Nanobody mutations against Pichia prefoldin subunit 1

The target is prefoldin subunit 1 from Pichia: MSDVKQMVMEMQVQLSKHREELQRTLNTIENVSRNNSLIEKSMKDIKNSNEKFVWESVGRAFVKIPITEYEIEMKSKIRDNIESMNNLNKKKHYLETSIKNTMDSLKKVIGTQ

The starting nanobody, numbered sequentially rather than by an antibody scheme: QVQLVESGGALVQPGGSLRLSCAASGFTFRISFSRWYRQAPGKEREWVAGIYNRDGTTKYEDSVKGRFTISRDDARNTVYLQMNSLKPEDTAVYYCAKLVLPRVGEYKDYWGQGTQVTVSS

All structures and effects on binding described here are computed, not measured.

1. S32->L. The binder's S32, in CDR1, only grazes target D80. The mutation is predicted to be beneficial, and L32 enters the parent sequence. Leucine makes the same marginal contact, so the contacts do not explain the gain.

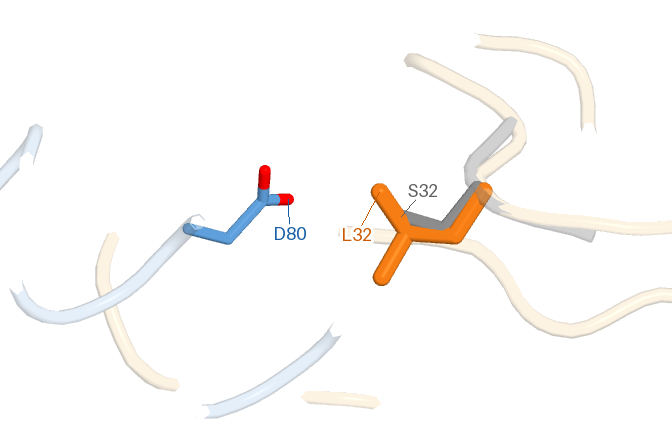
S32->L beside target D80, with the old side chain gray, the new one orange and target residues blue. In every panel, a dashed line is a polar contact in that particular model; the text follows the consensus of the predictions, so the two can differ.

2. F33->K/L101->H. F33 in CDR1 rests against target E73, and L101 in CDR3 brushes target D80. The result is a large predicted loss, and the parent sequence stays. The candidate has no reliable placement on the target. Both mutations make hydrophobic positions more polar, but their effects cannot be separated.

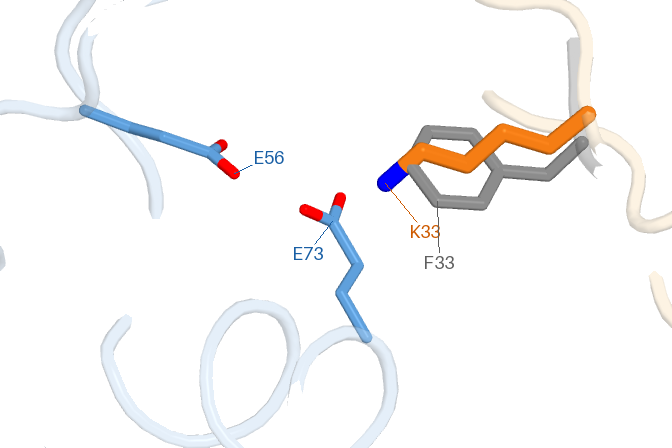
F33->K with target E56 and E73.

3. G105->M/Y107->T. In CDR3, G105 lightly touches target V32 and N81, while Y107 lies against target K77 and hydrogen-bonds to its backbone and to N81. The modelled interface deteriorates sharply, and both mutations are dropped. No dependable pose emerges; threonine is probably too short to replace the ring, though methionine may contribute.

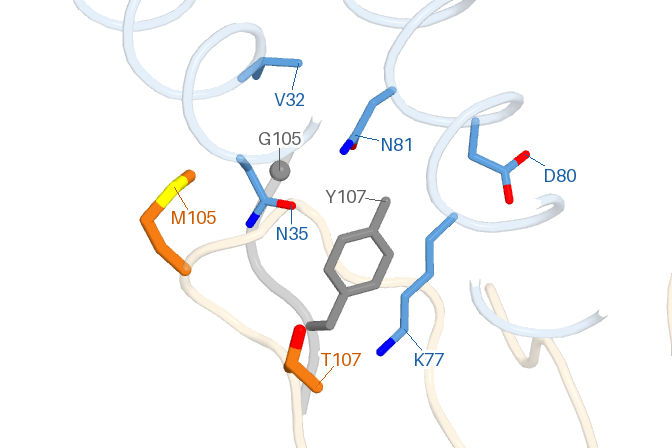
G105->M/Y107->T with target V32, N35, K77, D80 and N81.

4. F33->G/Y107->W. The binder's original rings contact a target helix, F33 at E73 and Y107 at K77 and N81. This candidate comes out far behind in the prediction and is discarded. Its binding mode is uncertain. Glycine removes a side chain while tryptophan adds bulk, and this pair alone cannot show which matters.

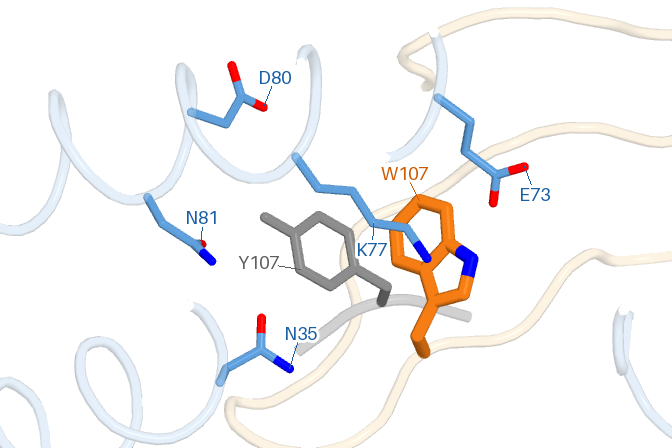
Y107->W laid onto the parent's pose, with target N35, E73, K77, D80 and N81.

5. L99->K/Y107->K. L99 in CDR3 just reaches target E73 and K77, and Y107 engages target K77 and N81. The pair is predicted to be strongly deleterious and is not kept. There is no trustworthy pose, but added positive charge near target K77 is a plausible cause, as is losing the ring.

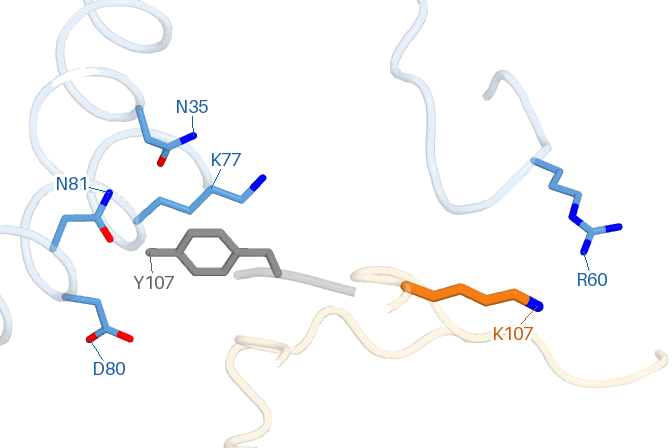
Y107->K laid onto the parent's pose, with target N35, R60, K77, D80 and N81.

6. Y52->L/Y107->N. Y52 in CDR2 hydrogen-bonds to target E69 and leans on I72; Y107 meets target K77 and N81. A large predicted loss leaves the parent sequence unchanged. The new contacts are unresolved. Removing both tyrosines may cost packing and hydrogen bonds at separate points along the helix.

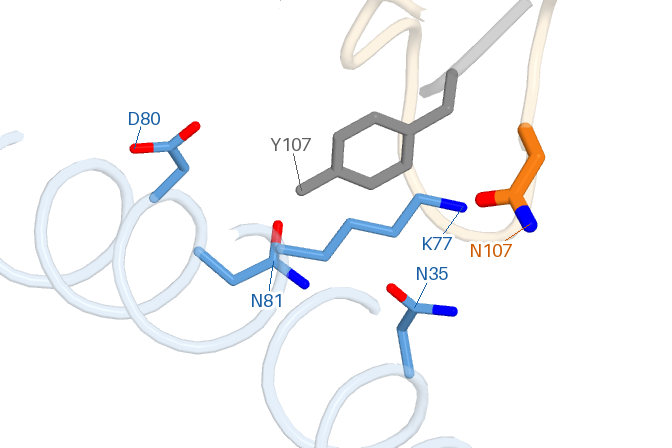
Y107->N with target N35, K77, D80 and N81.

7. Y52->F/D109->N. Y52 contacts target E69 and I72, and D109 in CDR3 sits against target V58. The candidate comes out behind in the prediction and is set aside. Its placement is unreliable. Phenylalanine lacks the hydroxyl for bonding to target E69, which may matter, although neutralizing binder D109 could too.

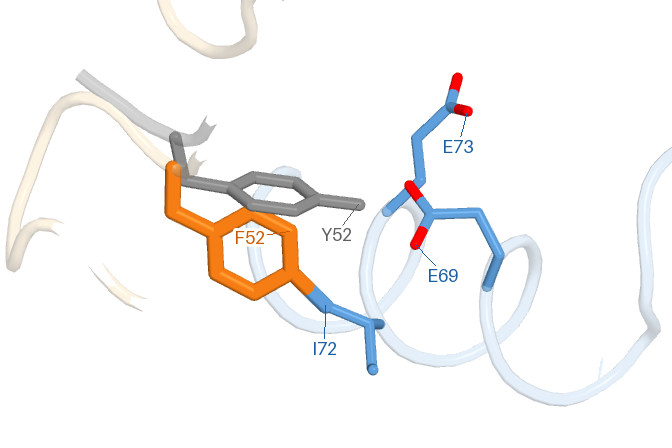
Y52->F with target E69, I72 and E73.

8. L32->Y/Y52->R. L32 skims target D80, while Y52 bonds to target E69 and touches I72. The modelled interface deteriorates greatly, so neither mutation is retained. No pose is convincing. Arginine might seem suited to this acidic patch, but it may replace the ring poorly, or tyrosine may be too bulky at binder position 32.

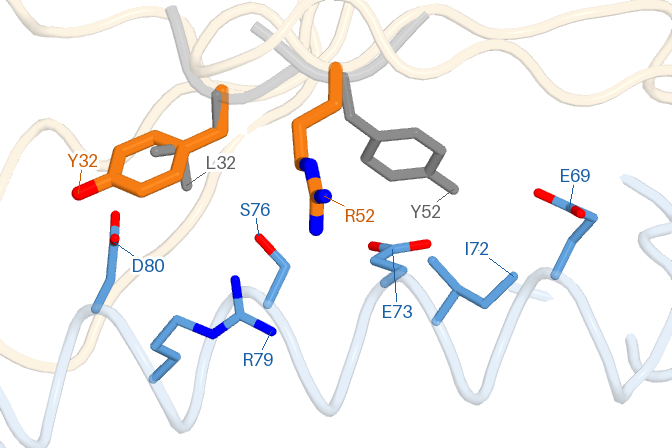
L32->Y/Y52->R laid onto the parent's pose, with target E69, I72, E73, S76, R79 and D80.

9. L32->N. The binder's leucine has only a glancing contact with target D80. The mutation is predicted to be deleterious, and L32 stays. The candidate cannot be placed with confidence. Leucine now outperforms both serine and asparagine, suggesting a preference for an aliphatic side chain, perhaps to shape CDR1.

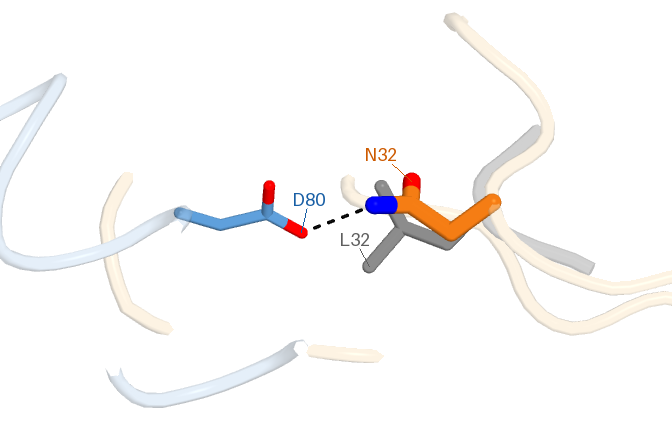
L32->N with target D80.

10. F33->P/R54->K. F33 lies on target E73. R54 in CDR2 forms salt bridges with target D80 and E83 and presses against the like-charged R79. The pair brings a large predicted loss and is dropped. Its contacts are uncertain: proline may distort CDR1, and lysine may not span the acids as arginine does.

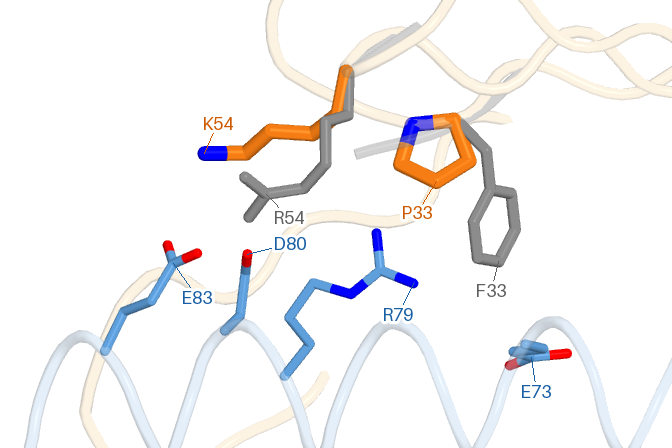
F33->P/R54->K laid onto the parent's pose, with target E73, R79, D80 and E83.

11. L101->A/Y107->W. L101 scarcely reaches target D80, and Y107 packs and hydrogen-bonds around target K77 and N81. The modelled interface improves greatly, and both mutations join the parent sequence. A101 remains peripheral, while W107 spreads across target N35, I39, K77 and N81 and hydrogen-bonds to D80. Binder L32, F33 and L99 gain packing against target D80, S76 and K77, respectively, though binder E44 loses a salt bridge to target K64. The larger ring probably helps by spanning two helical stretches, with alanine perhaps making room, but neither mutation is isolated. Candidate 4 also carries W107, so its loss may reflect F33->G or the retained L101.

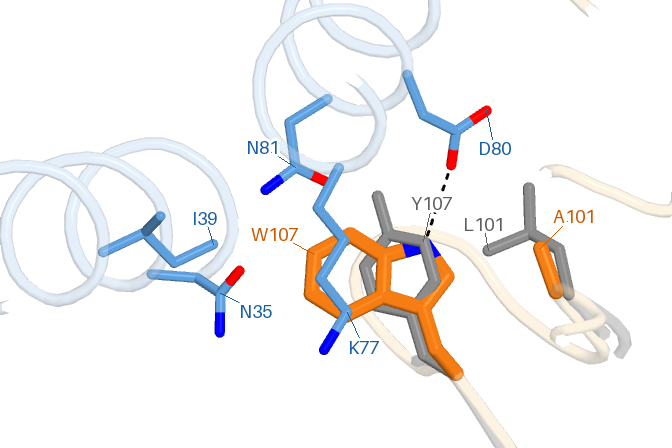
L101->A/Y107->W with target N35, I39, K77, D80 and N81.

12. G105->A. The binder's glycine sits just within reach of target N35 and N81. The mutation is predicted to be neutral, and the parent sequence keeps G105. Alanine's methyl group settles against target V32 and N35, but this extra packing apparently adds little.

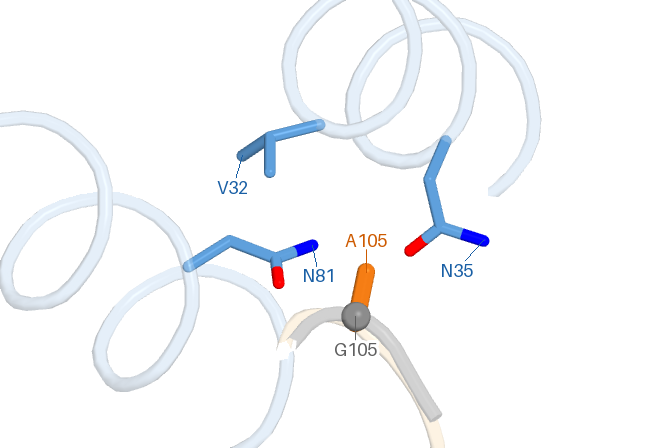
G105->A with target V32, N35 and N81.

13. R35->P/D109->N. Binder R35 in CDR1 forms salt bridges with target E56 and E73, and D109 touches target V58. The candidate falls far behind in the prediction and is rejected. It has no credible pose. Proline removes the positive charge and may disturb the backbone, though D109->N, shared with candidate 7, may also hurt.

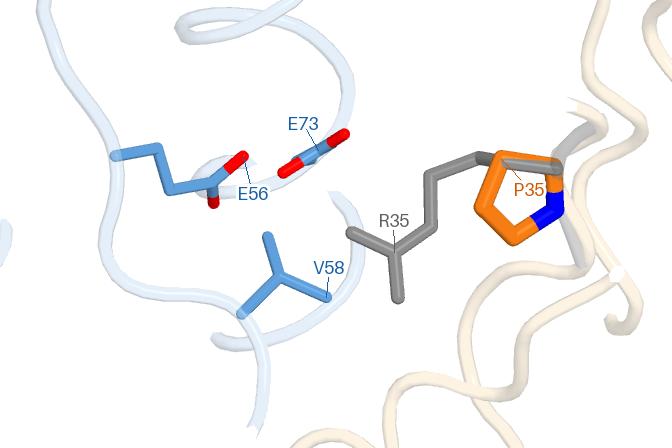
R35->P laid onto the parent's pose, with target E56, V58 and E73.

14. R35->K/D55->W. R35 pairs with target E56 and E73, while binder D55 in CDR2 grazes target R79. The predicted loss is large, and the parent sequence stands. The new contacts cannot be assigned. Since lysine keeps the charge, suspicion falls more on replacing a small acid with a bulky ring near target R79.

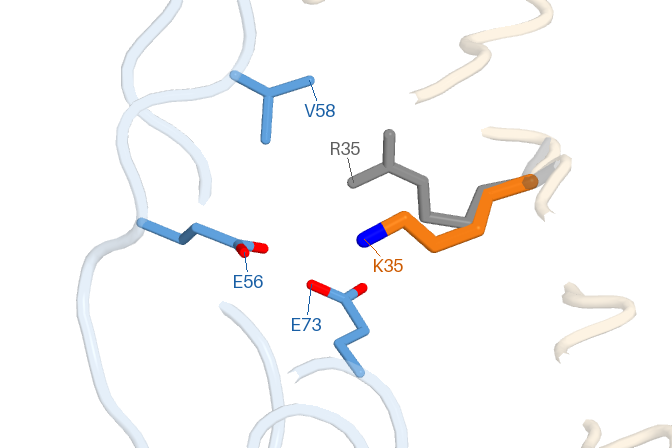
R35->K laid onto the parent's pose, with target E56, V58 and E73.

15. R30->K/V104->I. R30 in CDR1 makes a salt bridge with target D80, and V104 in CDR3 rests on target S84. The candidate comes out about level in the prediction and is not carried forward. K30 pairs with target D80 and E83, and I104 reaches target T28, S84 and L88. These conservative swaps seem tolerated together, but their added contacts give no clear advantage.

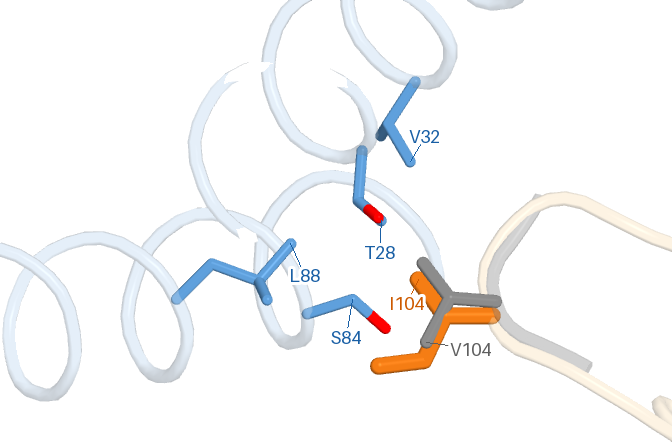
V104->I with target T28, V32, S84 and L88.

16. F33->H/R35->K. F33 lies against target E73 and S76, and R35 bridges to target E56 and E73. The outcome is a predicted gain, and both mutations are kept. H33 still contacts target E73, while K35 pairs with target E69 and E73. Binder D109 gains a hydrogen bond to the backbone of target G59, and W107 loses its bond to target D80. A polar ring beside a flexible positive side chain may suit this acidic patch, though the credit cannot be divided. The result also points toward D55->W as the problem in candidate 14.

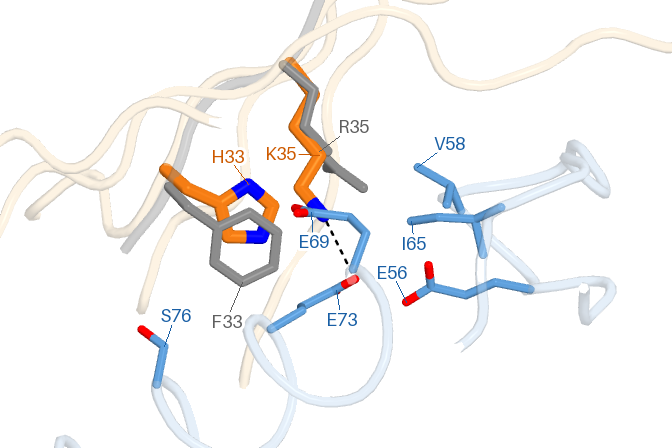
F33->H/R35->K with target E56, V58, I65, E69, E73 and S76.

The best design is candidate 16, which carries S32->L/F33->H/R35->K/L101->A/Y107->W. It comes out far ahead of the start in the prediction, with a moderately confident modelled interface.

Its sequence: QVQLVESGGALVQPGGSLRLSCAASGFTFRILHSKWYRQAPGKEREWVAGIYNRDGTTKYEDSVKGRFTISRDDARNTVYLQMNSLKPEDTAVYYCAKLVAPRVGEWKDYWGQGTQVTVSS

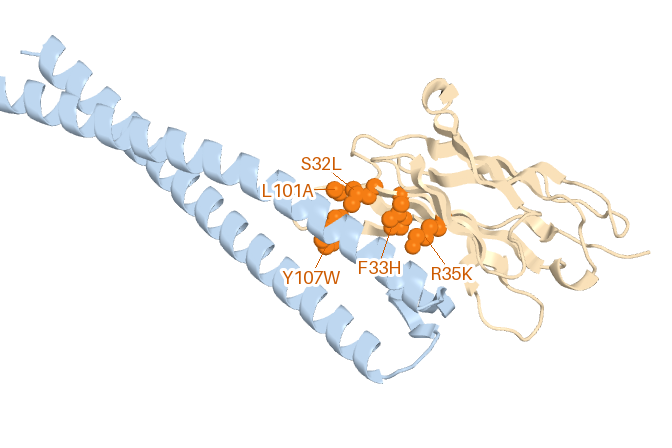
The final complex, with the target pale blue, the binder pale orange and side chains that differ from the start as orange spheres.

Against this target, the predictions favor a large aromatic at binder position 107, best as tryptophan together with A101, reaching target N35, I39, K77 and N81. Around target E69 and E73, they favor a ring at binder position 33, a positive charge at 35 and tyrosine at 52. Near target D80 and E83, they favor leucine at 32, flanked by the retained basic residues at 30 and 54. Binder positions 104 and 105 tolerate slightly larger aliphatic side chains without benefit.

The framework also carries the modelled interface, although no candidate tests it. Binder Y37, R45 and W111 gather around target V63, binder E44 rests on target W55, and binder R45 and W47 make backbone hydrogen bonds with target K64.

The predictions disfavor serine or asparagine at binder position 32. On the weaker evidence of paired mutations, they also disfavor removing the rings at 33, 52 or 107, losing the Y52 hydroxyl, placing proline at 33 or 35, and replacing the binder's D55 or D109.